The target is a DUF2911 domain-containing protein from Bacteroidota.

Target sequence: MRKFIKVFAVFSLLTTFGFAQEFRGLDKSPLDRVYLPDHFAHDIKFAPERNLPEFPVLKIDYSRPQKNGRQVFGGMVKYNEIWRLGANEATEIKVYKDVKIDGKLLKKGTYSMYAIPTEEHWTIIFNTALDHWGHYSYDKNNDVLRVDAHVLKNQQPVEEFSIQFDDLQEGVGVMYIAWDMDRVELPISY

Starting minibinder: SELERELRRLKRELRALQKELKRLAKKKSKAAKKEYDRLERIMFQVMLAILEVRRQIKEEKAANQ

The predicted pose of the binder on its target:
Amino acid sequence: MRKFIKVFAVFSLLTTFGFAQEFRGLDKSPLDRVYLPDHFAHDIKFAPERNLPEFPVLKIDYSRPQKNGRQVFGGMVKYNEIWRLGANEATEIKVYKDVKIDGKLLKKGTYSMYAIPTEEHWTIIFNTALDHWGHYSYDKNNDVLRVDAHVLKNQQPVEEFSIQFDDLQEGVGVMYIAWDMDRVELPISY
Amino acid sequence: SELERELRRLKRELRALQKELKRLAKKKSKAAKKEYDRLERIMFQVMLAILEVRRQIKEEKAANQ
């Protein structure tokens, strides 16, 4: 009888230690955020000479996979197929005021972003459906804008999938989307 | 350099287009809207040209180290 009691006590102690609260480590494709104007959140506080507006124009939240020795376009990312523009959840953009992207209107709101890459052009897609994993639930009927962008070649591979804004002049900027050897550049007016 | 002069010229053109677009945006006539759309198309072409010249300047500086 005493041997059975000792076995239960050991099991209870192991069970107690085995169920302590654990927290997730960092994702392998980290979530990141970018703004137009660039560095808005930091620089609204620490760079007053930029005379930044009270609110940003655009904000993108996206997950950043690495190339990690693999072939990206024509490999992991297939040509002529819908792509989540990142990893994990589809990329999302918040539009704080109406903008024009390559002359096409994108109204204030929040959208998912996708692309359909080819060797020479990407179709960049803005869609009203939010909070989806990958492109599995992509529905073309929820598209509000499609913008075609010419593929440019990088001088060296971009290891981490990157979306970045740059200011050209007051009221105009550019969105860069790049991975591996390929990049697109979308001019923006606001 | 020659590329840097071209970049400055394109930026001046961009500013002039932005100013004219702001003026046209205040008007309600169909002619003003049509001219606005025409000049806006040109503005985006100038923006793309600026991006191309900026790339060429970076390539020239990288080659000269």

Nothing here is measured in a laboratory: all structures and effects on binding are computed predictions.

Is K11→V + E40→R + M43→A + R55→L an upgrade on the starting binder, our template? Its E40 and R55 form salt bridges with target K100 and E185, while K11 and M43 only graze the target. No, it is a large predicted downgrade, with no reliable pose. Losing both bridges is a plausible cause, though no mutation is isolated.

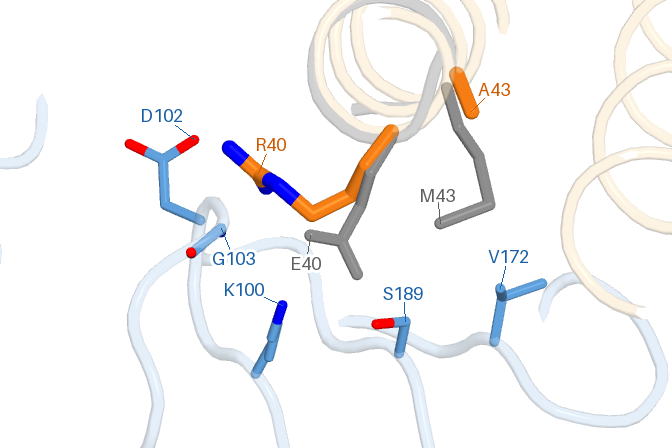
E40→R and M43→A on the template's pose near target K100, V172 and S189, with old side chains gray, new ones orange and target residues blue. In every panel, a dashed line is a polar contact in that particular model; the text counts only contacts that most of the models share.

Were the binder to carry L14→K, replacing a leucine that rests against target Q169, how would it fare? Far worse than the template, by prediction. The lysine hydrogen-bonds to Q169, but the binder sits differently, suggesting that leucine's nonpolar packing helps position it.

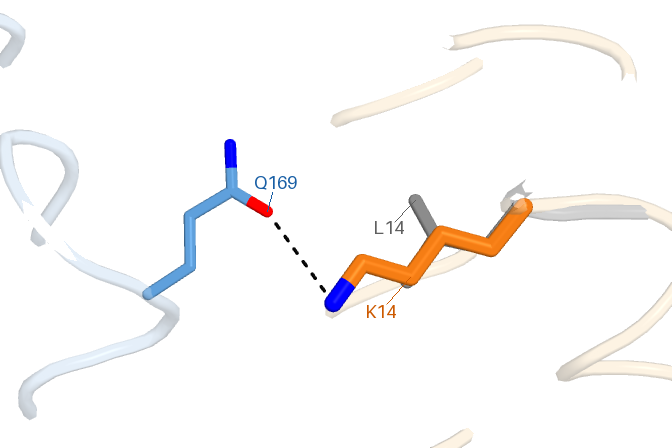
L14→K beside target Q169, with the old binder laid onto the new pose.

Could L14→F + Y36→V + E40→T + M43→I cost the binder some grip? L14 meets target Q169, E40 pairs with target K100, and the other two make marginal contact. Yes, the modelled grip loosens sharply, and no convincing pose emerges. Threonine cannot keep the salt bridge, which may be part of the cause.

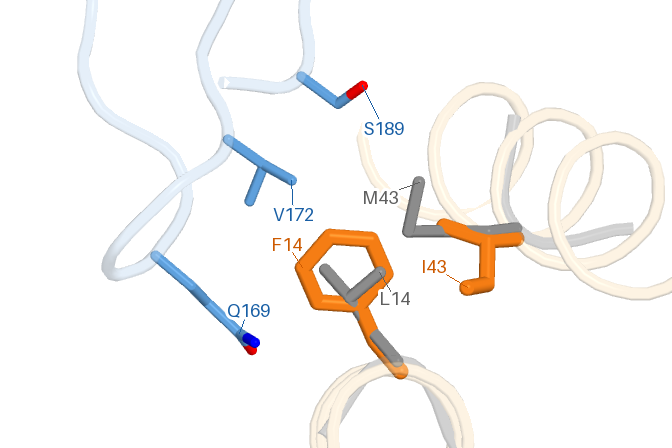
L14→F and M43→I on the template's pose near target Q169, V172 and S189.

Does L51→Y, which replaces a leucine lying against target L168 and V174, push affinity up or down? Far down, the prediction says. The mutant cannot be placed with confidence, perhaps because a rigid ring with a polar tip fits this nonpolar patch poorly.

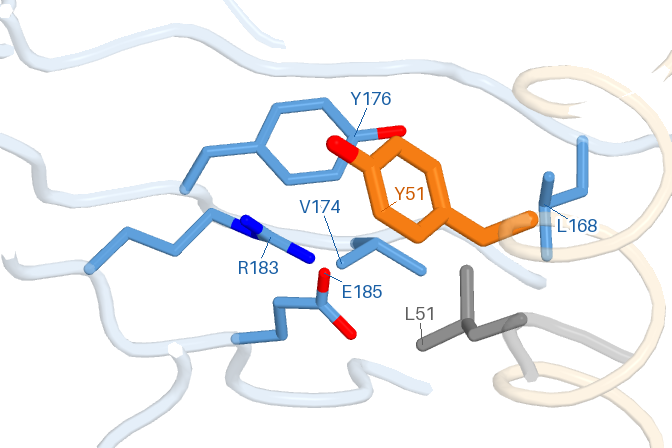
L51→Y among target L168, V174, Y176 and E185.

Should E40→R + L51→F + R54→V + R55→L bind worse than the template? The three charged residues pair with target K100, D166 and E185, and L51 covers target L168 and V174. Yes, it is expected to bind far worse, and its pose is uncertain. Removing the charge pairs and putting a ring at 51 could both contribute.

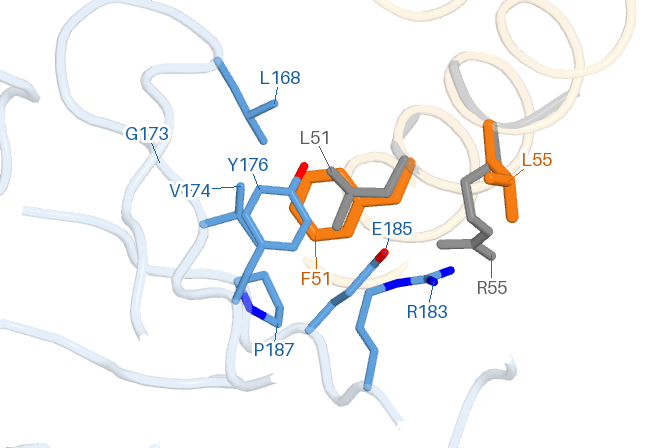
L51→F and R55→L on the template's pose near target L168, V174, R183 and E185.

Binder M47 nestles among target L168, V172, P187 and I188, while L14 meets target Q169, R55 pairs with target E185, and E59 skims target Q155. Is L14→N + M47→V + R55→K + E59→Q an upgrade? No, it is a steep computed downgrade. There is no trustworthy pose to explain it, though valine may be too short to fill methionine's place.

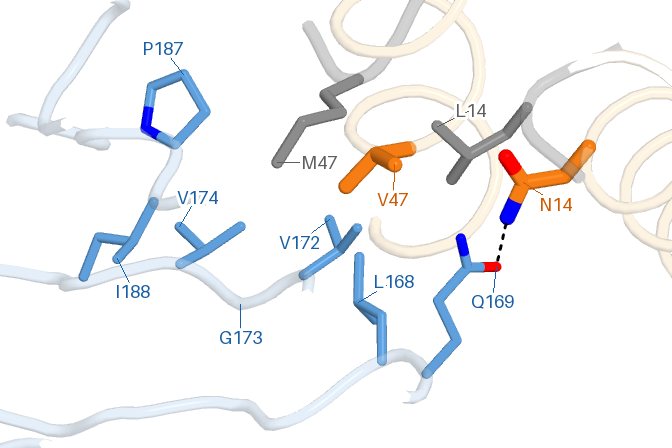
M47→V and L14→N near target L168, Q169, V172 and P187.

How would the binder fare with L14→G, which removes the side chain lying against target Q169? Likely worse than the template. Glycine's backbone hydrogen-bonds to Q169 and binder K22 gains a salt bridge with target E170, but binder Q18 loses its hydrogen bonds to both. Leucine may help hold the first helix where Q18 can reach them.

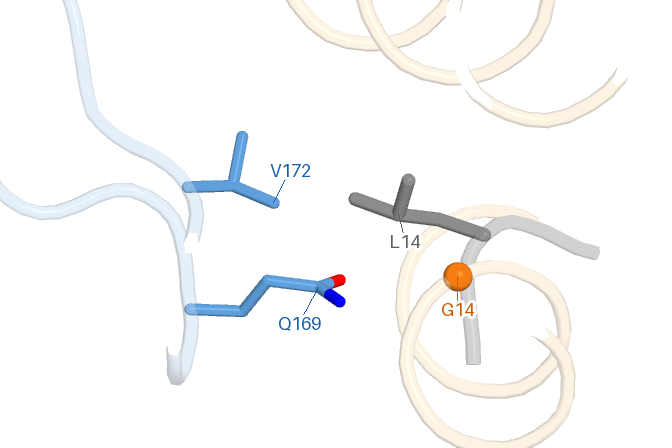
L14→G beside target Q169 and V172.

Could K11→L + Y36→F + M43→W + L48→M loosen the binder's hold? L48 leans on target P187, and the others scarcely reach the target. Yes, the predicted hold is much weaker. W43 settles against target V172 and S189, and M48 keeps P187, but binder L14 loses its packing on target Q169, as does F44 on target K100 and I188. Added bulk at the edge may disturb the existing fit.

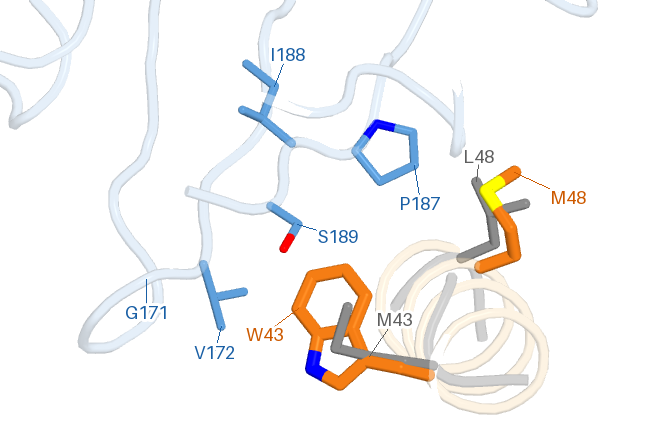
M43→W and L48→M near target V172, P187 and S189.

Which way does R15→F + E40→I + R41→K + F44→L move affinity? R15 and R41 make little or no contact, E40 pairs with target K100, and F44 spreads across target K100, D102, G103 and P187 through S189. Sharply down, as modelled. L44 retains only D102 and P187, and the salt bridge disappears; either loss might matter.

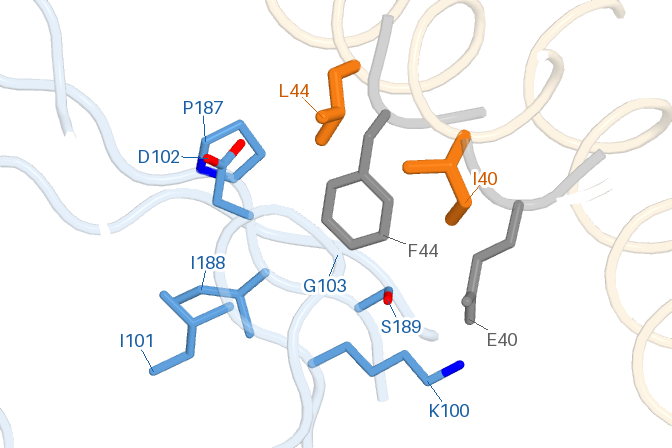
F44→L and E40→I near target K100, D102, G103 and P187.

Should E40→I alone, replacing the partner of target K100, bind worse than the template? Yes, far worse by prediction. Isoleucine merely brushes target G103 and S189. This mutation is damaging by itself, most likely because the target's lysine favors a negative charge opposite it.

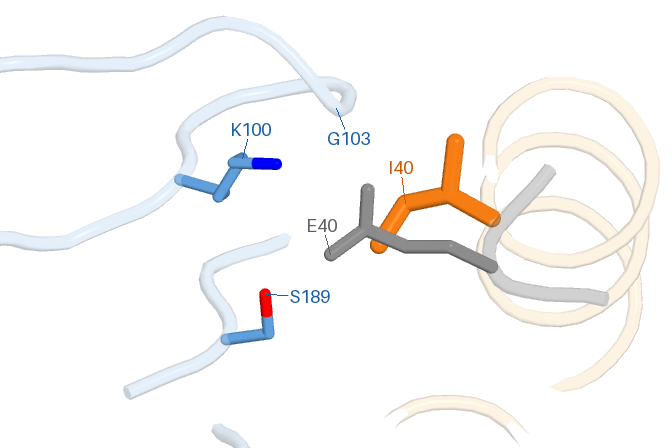
E40→I beside target K100, G103 and S189.

Is L51→M, at the leucine that covers target L168 and V174, an upgrade? Yes, a predicted upgrade, and this mutant becomes the template. M51 touches target V174, E185 and P187, and binder I50 takes up target L168, although F44 loses target I188. A flexible, unbranched side chain seems to follow this surface where tyrosine's ring cannot.

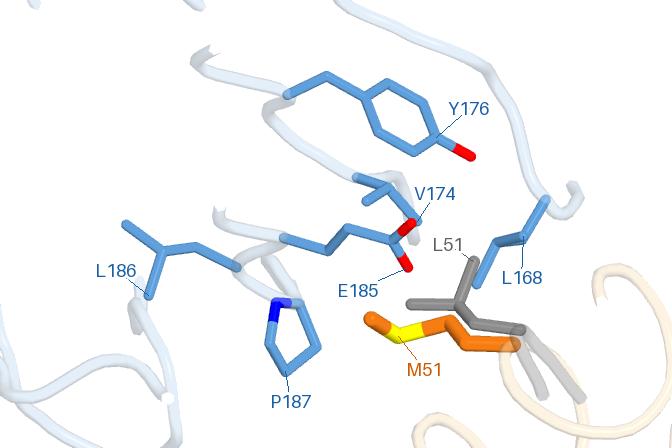
L51→M among target L168, V174, E185 and P187.

Were the new template to carry L14→Y + F44→L + M51→A + R55→Q, how would it fare? L14 touches target Q169, F44 and M51 share target P187, and R55 pairs with target E185. It is expected to fare far worse, with no dependable pose. Trimming M51 and neutralizing R55 probably sacrifice packing and a salt bridge, but the effects cannot be separated.

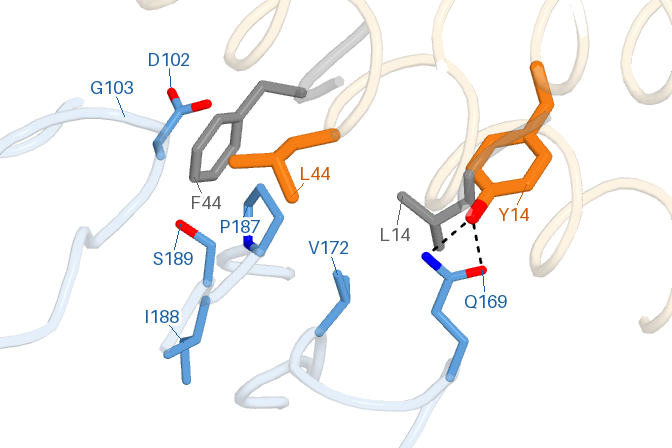
F44→L and L14→Y near target D102, Q169, V172 and P187.

Could M51→L + R54→F + E59→P + A62→P cost some grip? M51 spans target V174, E185 and P187, R54 pairs with target D166 and touches L168, and the other two graze target Q155. Yes, the computed grip weakens greatly. L51 keeps only V174, and F54 keeps L168 without the salt bridge. Besides undoing the methionine gain, this mutant adds prolines that may fray the helix.

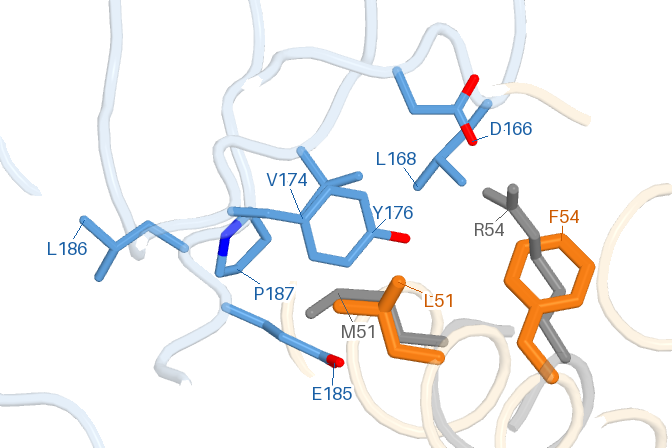
M51→L and R54→F near target D166, L168, V174 and P187.

Does K28→G + K34→A + F44→L + L48→Y push affinity up or down? Neither lysine has a lasting target contact, F44 stretches between the target's D102 loop and P187, and L48 also rests on P187. Up, according to the prediction, and all four mutations join the template. Y48 keeps P187 and adds a hydrogen bond to D102, while L44 touches target D102, G103 and P187. Binder K11 also gains a hydrogen bond to the backbone of target L168. The smaller residue at 44 may make room for tyrosine, though no single mutation can take the credit.

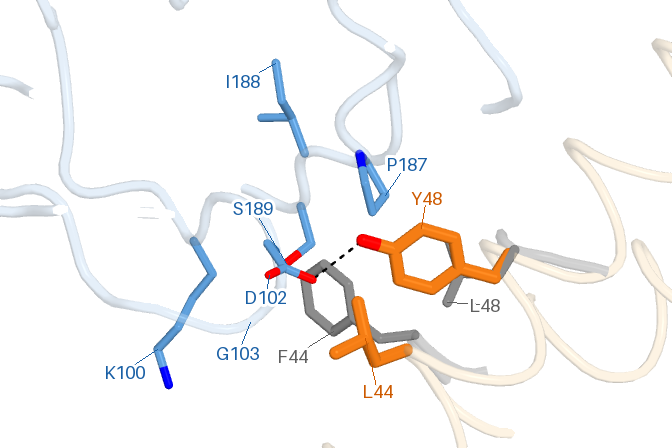
F44→L and L48→Y near target D102, G103 and P187.

Should R15→Q + Q18→F + Y48→R + M51→H bind worse than this template? R15 skims target Q169, Q18 hydrogen-bonds to target Q169 and the E170 backbone, Y48 bonds to target D102, and M51 covers target V174, E185 and P187. Yes, it is predicted to bind far worse, with no clear pose. Phenylalanine cannot make glutamine's hydrogen bonds, and histidine may be too rigid and polar at 51.

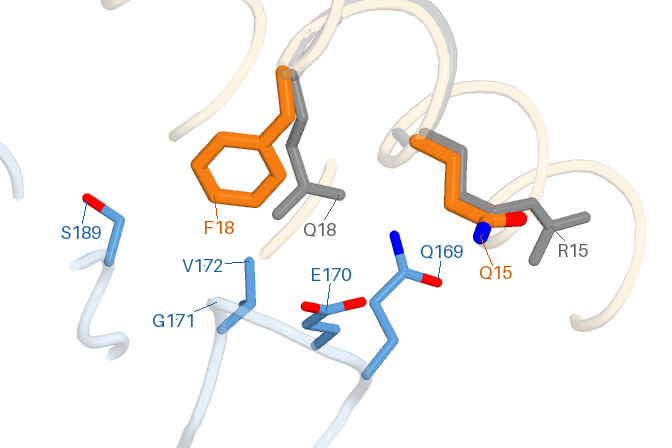
Q18→F and R15→Q on the template's pose near target Q169, E170 and V172.

The best design carries K28→G + K34→A + F44→L + L48→Y + L51→M. It is predicted to bind far better than the start, with a confidently modelled interface.

Final sequence: SELERELRRLKRELRALQKELKRLAKKGSKAAKAEYDRLERIMLQVMYAIMEVRRQIKEEKAANQ

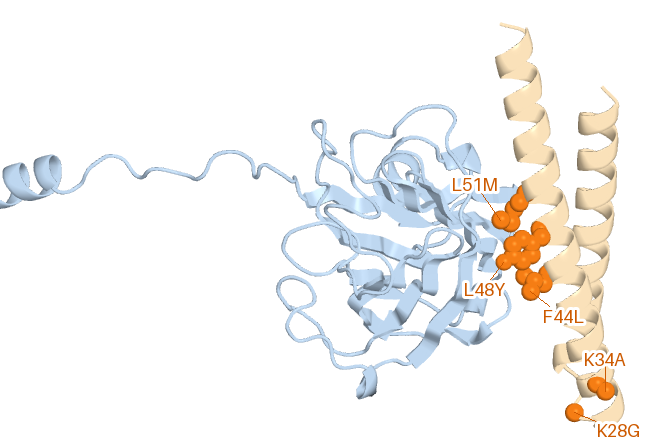
The final complex, with the target pale blue, the binder pale orange and side chains that differ from the start as orange spheres.

The predictions favor a nonpolar binder face over target L168, V172, V174 and P187, built from L44, M47, I50 and a flexible methionine at 51. Alongside L44, they favor a tyrosine at 48 that reaches target D102. Around this core, they favor an acid at 40 facing target K100, and arginines at 54 and 55 facing target D166 and E185. On the first helix, they favor leucine at 14 and a hydrogen-bonding glutamine at 18, both against target Q169. Only positions 14, 40 and 51 are tested singly, so the other preferences are less certain.

The predictions argue against isoleucine at 40, lysine or glycine at 14, and tyrosine, perhaps any ring, at 51. They also caution against trading established packing or a salt bridge for a new contact elsewhere.